The starting design is an 86-residue minibinder that lays its second strand alongside a strand of its target, a universal stress protein from Bacillales, and rests its second helix on the neighboring surface. None of the binders here has been made or tested, so every structure and outcome is a computed prediction.

Target sequence: MRKLLVPIDGSEASERALQTAIDLCKGREKDYLITLLHVSVIEYHYAGIGIAAVRANIDESIVREGDQMLRTASNQFENSGIEVDTVHLQGYAAQEICQYAEENRYDMIVIGNRGLGTFGKFILGSVSHKVVHHASCPVLIVK

Starting binder: QKVELSYEGDPSAENAAQFNAALDRIDPADPRAEDQVWDALGDAIDREGGDDAPILVVTRPDPPRLDLYVNNDGRKYHIIVPRPPQ

Backbone model:
Amino acid sequence: MRKLLVPIDGSEASERALQTAIDLCKGREKDYLITLLHVSVIEYHYAGIGIAAVRANIDESIVREGDQMLRTASNQFENSGIEVDTVHLQGYAAQEICQYAEENRYDMIVIGNRGLGTFGKFILGSVSHKVVHHASCPVLIVK
Amino acid sequence: QKVELSYEGDPSAENAAQFNAALDRIDPADPRAEDQVWDALGDAIDREGGDDAPILVVTRPDPPRLDLYVNNDGRKYHIIVPRPPQ
């Protein structure tokens, strides 16, 4: 069983990453598990002028949106023959992705590449850049 | 079973020269310097016609480096990006 971890954030880049992961499994669907992963980002708020108050704040609507993203993405696997599951984490995206992949011994991370400031170019987004540098397994960057 | 990607070839001499020239223009003290390195790499791959090709990145410890593998329309490239020691 080969395990692929696919972070999902609702972007077109993450959708292309998902499609690439599905294409990798063609003809060998029973050999793969695809895990769809969403990280709801912890927001920090400052209280008052000149005082830094760090607070983790998870909005329930953000969590529900993440659950819906995972449900929508997993529906693409109906009748595919590929085993799929979903994981919803809270924290810093790159850190959670890398820790989850290592702790659960994933064989590869398939992650979308965000093009900040230029269209269609190979520009790493901040999350994919950190994942590349900290992952313990191969990372497939999808443009 | 392993994901199979075939890796061979190098960038053309002209592409390598353009890539190195782009790196030489990057100020290492700039807080955006690493992003500029990835921009230059993306451009180098695109000059080889790989604008939609996925990039397989493997982190190597010895020496510290990133190995990048691209299969661009049957042309296969292995690009080595050295990393400073931690």

Binder I55 and V57 form backbone hydrogen bonds with target I141 and V139, pairing the strands. Side chains along the binder strand meet target M108, F122, V132, P138 and L140. From the helix, binder W38 reaches target L124, and binder E34 hydrogen-bonds to target H129 and H133. Each mutant is made by editing the best binder so far, called the template, and is compared with it.

D39, on the binder's second helix, only grazes target F122 and I123. Does D39E reduce binding? No, it increases predicted binding, and the edit joins the template. E39 lies against target K121 and I123 and makes a backbone hydrogen bond with target F122. The extra methylene probably gives it the reach to settle there while keeping its charge.

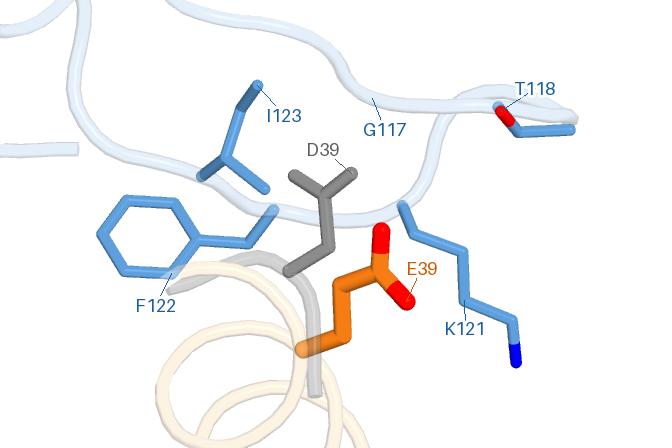
D39E beside target K121, F122 and I123, with the old side chain in gray, the new one in orange and target residues in blue. The close-ups each come from a single predicted structure, whose polar contacts are dashed; the text goes by what most predictions agree on, which may be fewer bonds.

Binder I55 leans on target F122, while L66, on the binder's third strand, brushes target V132 and H133. Does the mutant with I55L and L66I improve on the template? No, predicted binding declines sharply, and no reliable bound arrangement emerges. Both edits preserve size and hydrophobicity, so side-chain branching seems to matter, though neither can be blamed alone.

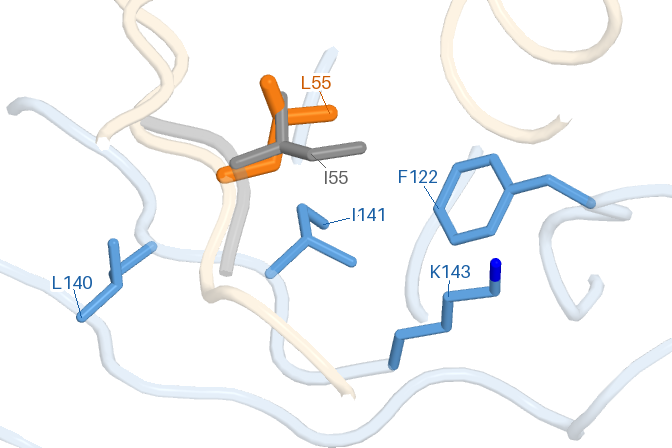
I55L with target F122, L140, I141 and K143.

Binder W38 rests against target F122 and L124. What would you expect W38G to do to binding? It is predicted to weaken it greatly, leaving the binder without a convincing placement. Glycine removes the whole indole ring and also favors helices poorly, so lost packing and a less stable helix could both contribute.

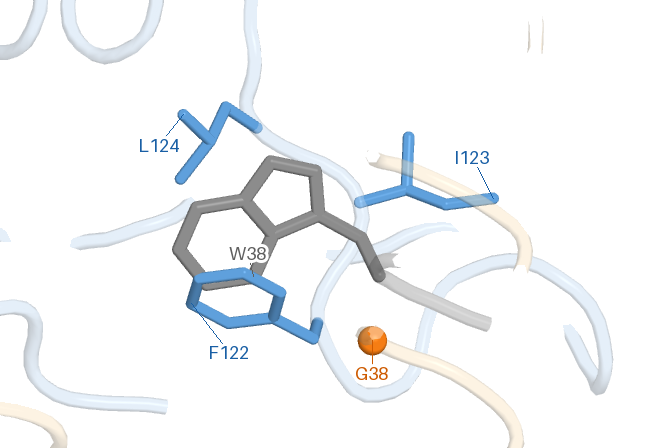
W38G near target F122, I123 and L124.

Binder V57 contacts target V132 and pairs its backbone with target V139. What does V57I do to affinity? It reduces the computed affinity. I57 keeps both interactions and also reaches target I141, so the contacts alone do not explain the decline. Perhaps the added carbon crowds a space that valine already fills.

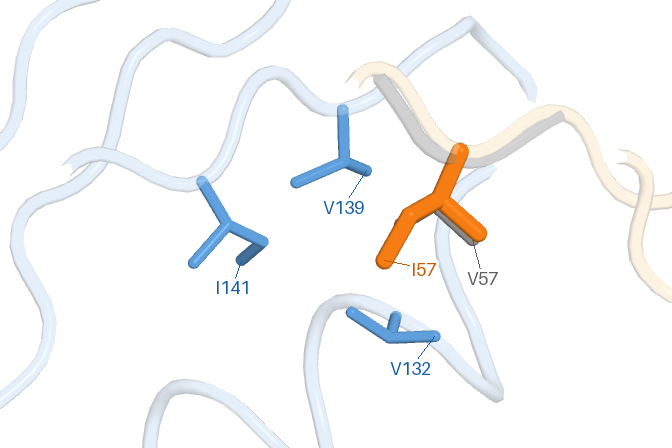
V57I among target V132, V139 and I141.

Binder T59 lightly touches target V132, and R83, in a binder loop, skims target H133. Do T59V and R83H together reduce binding? Yes, modelled binding falls. V59 keeps its light touch, while H83 has no lasting contact with the target. Losing the threonine hydroxyl or the arginine's reach might be responsible, but this mutant cannot separate them.

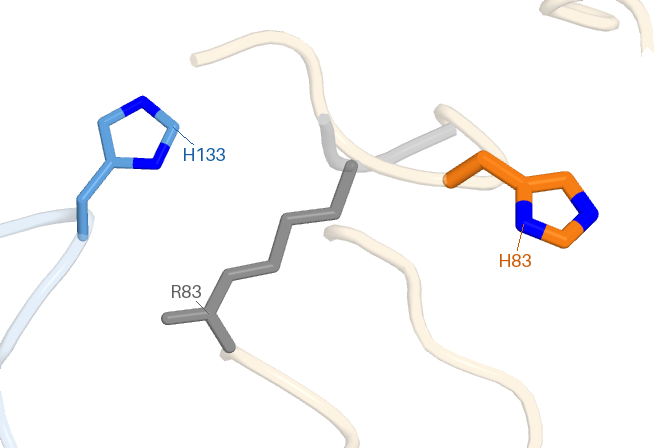
R83H with target H133.

Binder L56 sits against target M108 and L140, and its neighbor V57 against target V132. Does the version with L56V and V57S bind better than the template? No, predicted binding declines steeply, and the complex becomes uncertain. One edit shortens a nonpolar side chain and the other introduces a polar one, so together they probably thin the strand's hydrophobic contact.

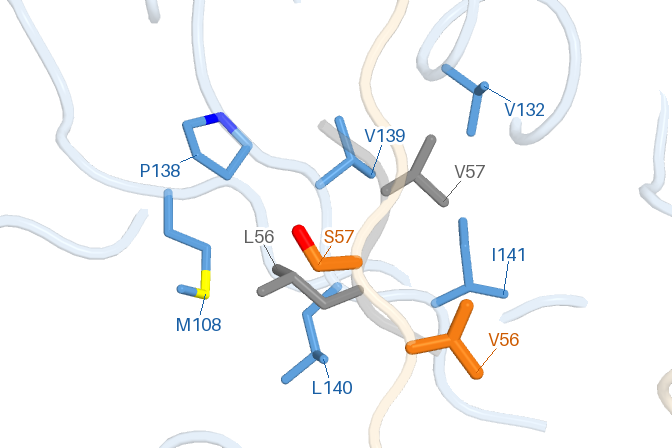
L56V and V57S laid onto the template's pose, near target M108, V132 and L140.

Binder L56, which contacts target M108 and L140, also lies between the residues that pair the strands. What should L56P do to binding, if anything? It is predicted to weaken it severely, with no dependable docking. Proline lacks a backbone amide hydrogen and restricts the chain's shape, so it may distort the strand as well as sacrifice leucine's packing.

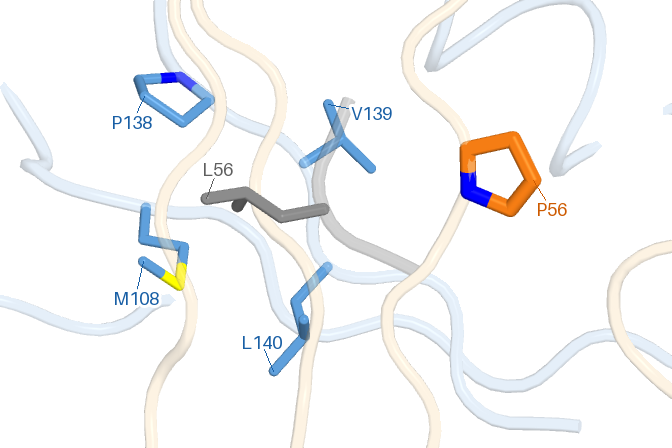
L56P laid onto the template's pose, beside target M108, P138, V139 and L140.

In the template, E34 hydrogen-bonds to target H133, and E39 lies against target K121 and I123. What do E34G and E39Q together do to affinity? They greatly reduce it in the prediction, and the binder's position is unresolved. The helix loses two negative charges and gains a flexible glycine, any of which could matter.

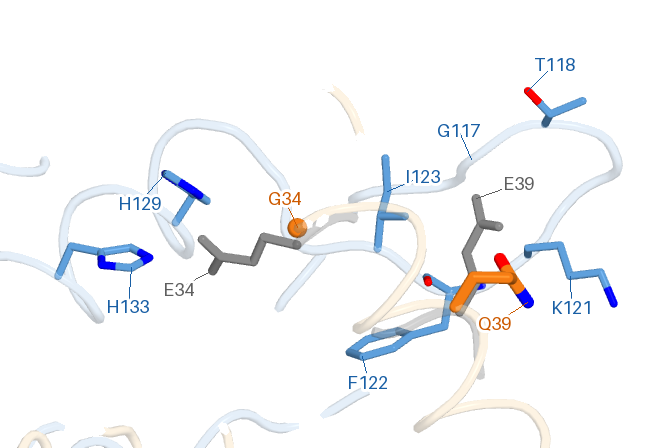
E34G and E39Q laid onto the template's pose, with target K121, I123, H129 and H133.

The ring of binder W38 covers target F122 and L124. Does W38T reduce binding? Yes, computed binding drops a long way, and no trustworthy complex forms. Unlike glycine, threonine offers a side chain, but it is probably too short and polar to stand in for the broad face of tryptophan.

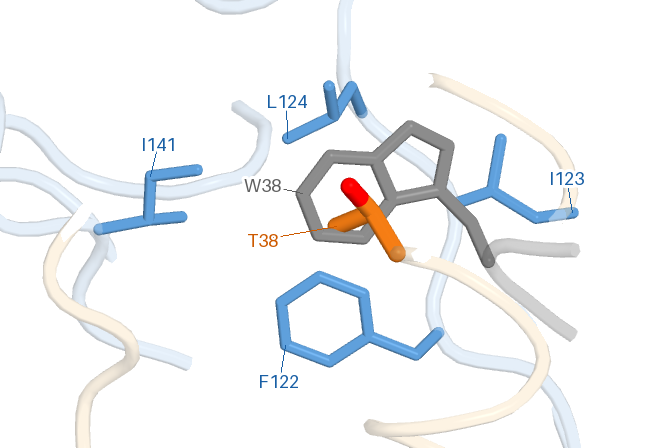
W38T with target F122, I123, L124 and I141.

Binder L56 spans target M108 and L140. Does L56V on its own improve on the template? No, predicted binding is far poorer, with no settled placement. This edit is therefore enough to cause a large loss without V57S, whose own effect remains unknown. Valine generally suits strands, so the likely problem is its shorter reach.

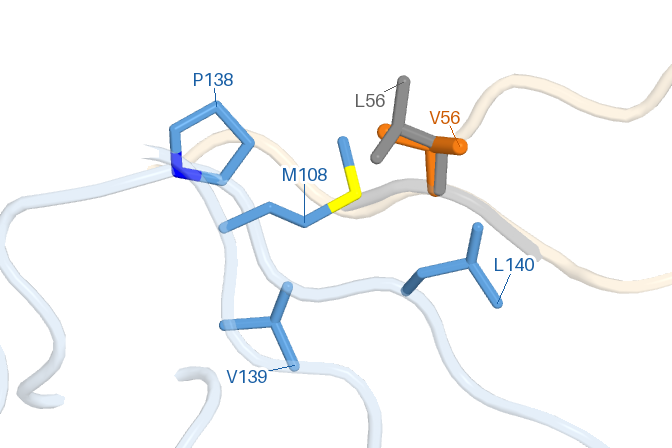
L56V beside target M108, P138, V139 and L140.

A53, near the beginning of the binder's second strand, has only glancing contact with target K143. What would you expect from A53Y? It is predicted to weaken binding greatly, and the binder finds no clear seat. There are no new contacts to interpret, but a large, rigid ring with a polar tip may fit poorly here.

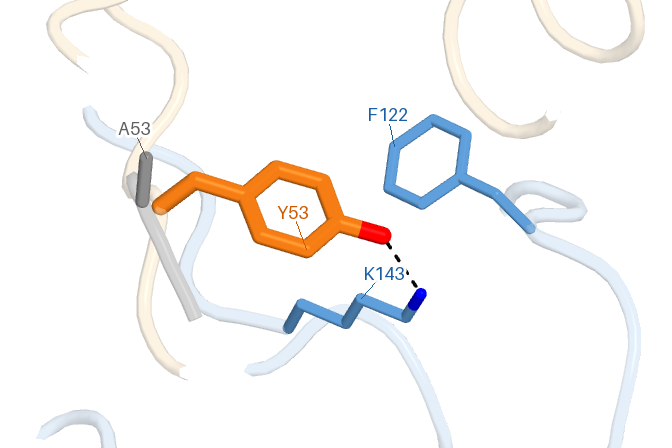
A53Y near target F122 and K143.

Binder D43 forms a salt bridge from the helix to target K121. What does D43E do to affinity? It leaves predicted affinity about the same, and the template keeps D43. E43 makes no persistent target contact, and binder E39 loses its packing against target I123. Both lost interactions therefore appear dispensable.

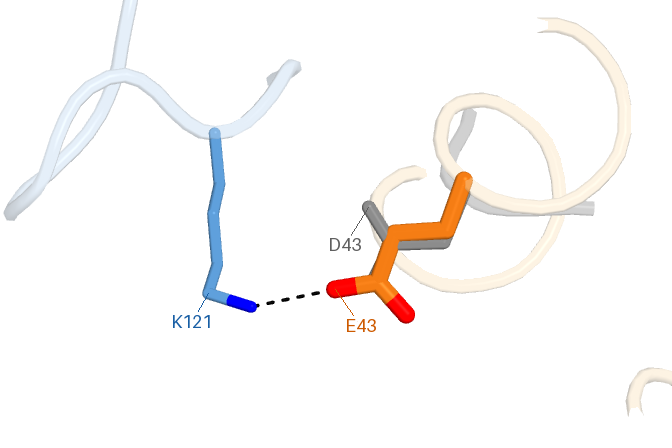
D43E with target K121.

Binder E34 both touches and hydrogen-bonds to target H133. Does E34N reduce binding? Yes, modelled binding falls sharply, leaving no credible bound structure. Asparagine can still form hydrogen bonds, but it is shorter and neutral, which suggests that this template depends on glutamate's length, charge or greater preference for helices.

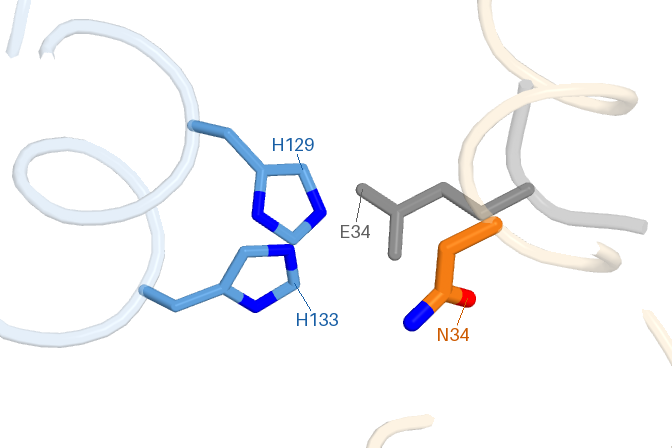
E34N near target H129 and H133.

Binder D43 pairs with the charge of target K121, while binder I55 meets target F122 and bonds to the backbone of target I141. Is binding improved with D43Y and I55W? No, it is predicted to decline greatly, and the docking is indeterminate. Tryptophan may crowd the paired strands, although the tyrosine could also be responsible.

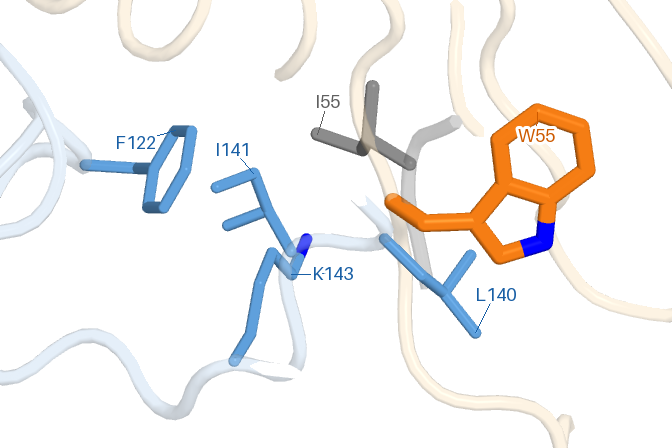
I55W laid onto the template's pose, with target F122, L140, I141 and K143.

Binder W38 presents a flat, largely nonpolar surface to target F122 and L124. How might W38K change binding? It is expected to weaken it drastically, and no well-defined complex results. Lysine is long, but its narrow chain and charged tip are probably a poor match for this hydrophobic patch.

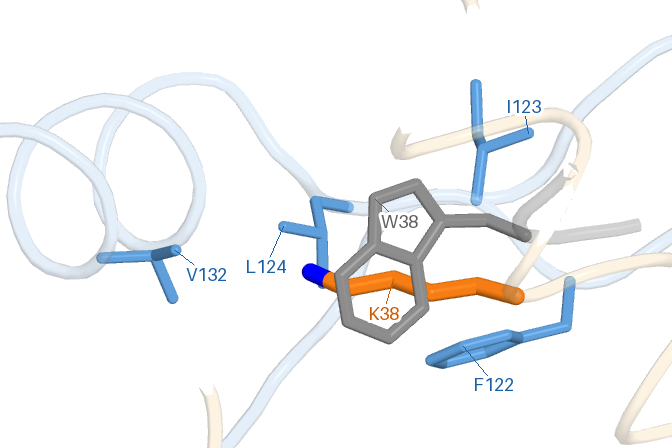
W38K laid onto the template's pose, near target F122, I123, L124 and V132.

E14, on the binder's first helix, has no sustained contact with the target. What does E14A do to affinity? It leaves computed affinity essentially alone, and the edit is not carried forward. A14 does not engage the target either, as one would expect of a position outside the interface.

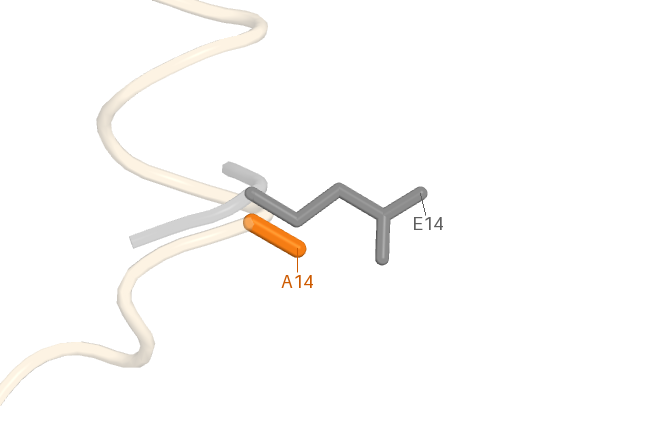
E14A, with no target residue close enough to be drawn.

P54, in the binder's second strand, rests on target L140. Does P54Q reduce binding? No, it greatly increases predicted binding, and this mutant becomes the template. Q54 itself only brushes target T20, L140 and I141, but contacts change along the helix. Binder D35 gains a hydrogen bond to target H129, binder W38 reaches target V132, and binder I45 meets target F122. Meanwhile, binder E39 loses its backbone bond to target F122 and its contact with target I123, and binder D46 loses a salt bridge to target K143. Removing proline plausibly relaxes the strand and lets the whole binder seat itself better.

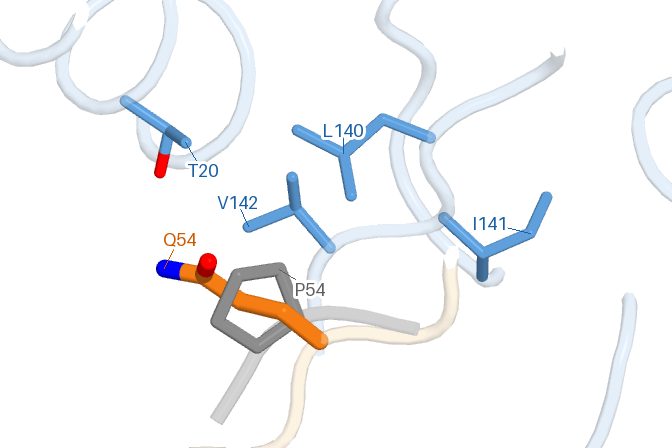
P54Q with target T20, L140, I141 and V142.

In this template, A53 touches target K143 and shares a backbone hydrogen bond with it, while A13, on the binder's first helix, makes no regular target contact. Does the version with A13Q and A53L bind better? Yes, predicted binding improves, and both edits enter the template. L53 keeps the interactions with target K143 and adds target F122, while binder W38 gains contact with target I141. Q13 stays out of the interface. Leucine, more flexible than tyrosine and wholly nonpolar, seems the likelier contributor, but no mutant isolates it.

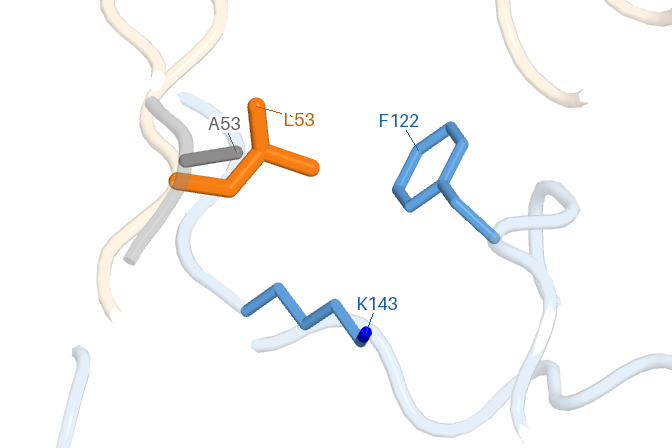
A53L beside target F122 and K143.

Binder V57 faces target V132 while its backbone pairs with target V139. What would you expect V57R to do to binding? It is predicted to weaken it severely, with no reliable fit to the target. A long, charged side chain probably cannot be accommodated in a nonpolar space where even isoleucine fares worse than valine.

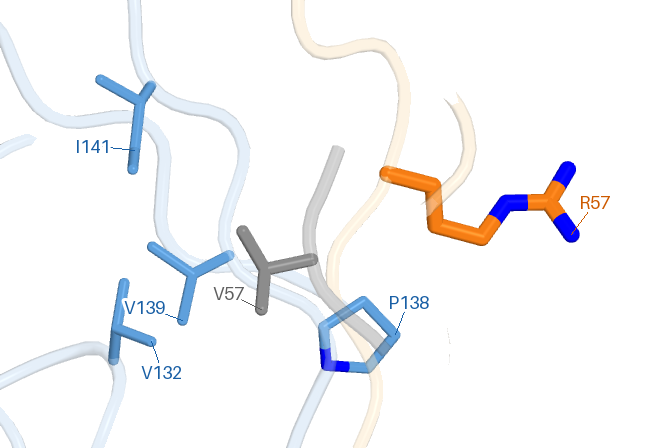
V57R laid onto the template's pose, among target V132, P138, V139 and I141.

The best design overall carries A13Q, D39E, A53L and P54Q. It is predicted to bind far better than the start, and its interface is modelled with confidence.

Final binder: QKVELSYEGDPSQENAAQFNAALDRIDPADPRAEDQVWEALGDAIDREGGDDLQILVVTRPDPPRLDLYVNNDGRKYHIIVPRPPQ

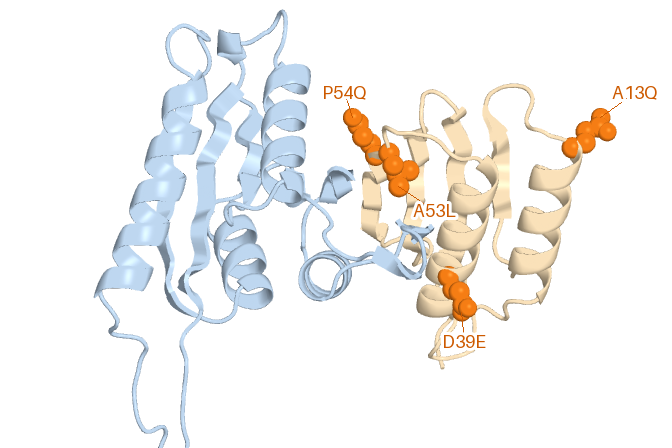
The whole final complex, with the target in pale blue, the binder in pale orange and side chains that differ from the start as orange spheres.

Against this target, the predictions favor a binder strand whose positions 53, 55 and 57 pair through the backbone with target K143, I141 and V139. Its side chains should be nonpolar and closely sized: leucine at 56 to reach target M108 and L140, and valine at 57 against target V132. Leucine at 53 and isoleucine at 55 both meet target F122, though their support comes from paired edits. At 54, glutamine is strongly favored over proline.

On the binder helix, the predictions favor tryptophan at 38 to cover target F122, L124 and I141, and glutamate over aspartate at 39. Glutamate at 34 is worth keeping, although it is not among the final design's main contacts, while 43 accepts either acidic residue. The changes to avoid are proline in the pairing strand, tyrosine at 53, a shorter side chain at 56, a larger or charged one at 57, and a small or charged replacement for W38.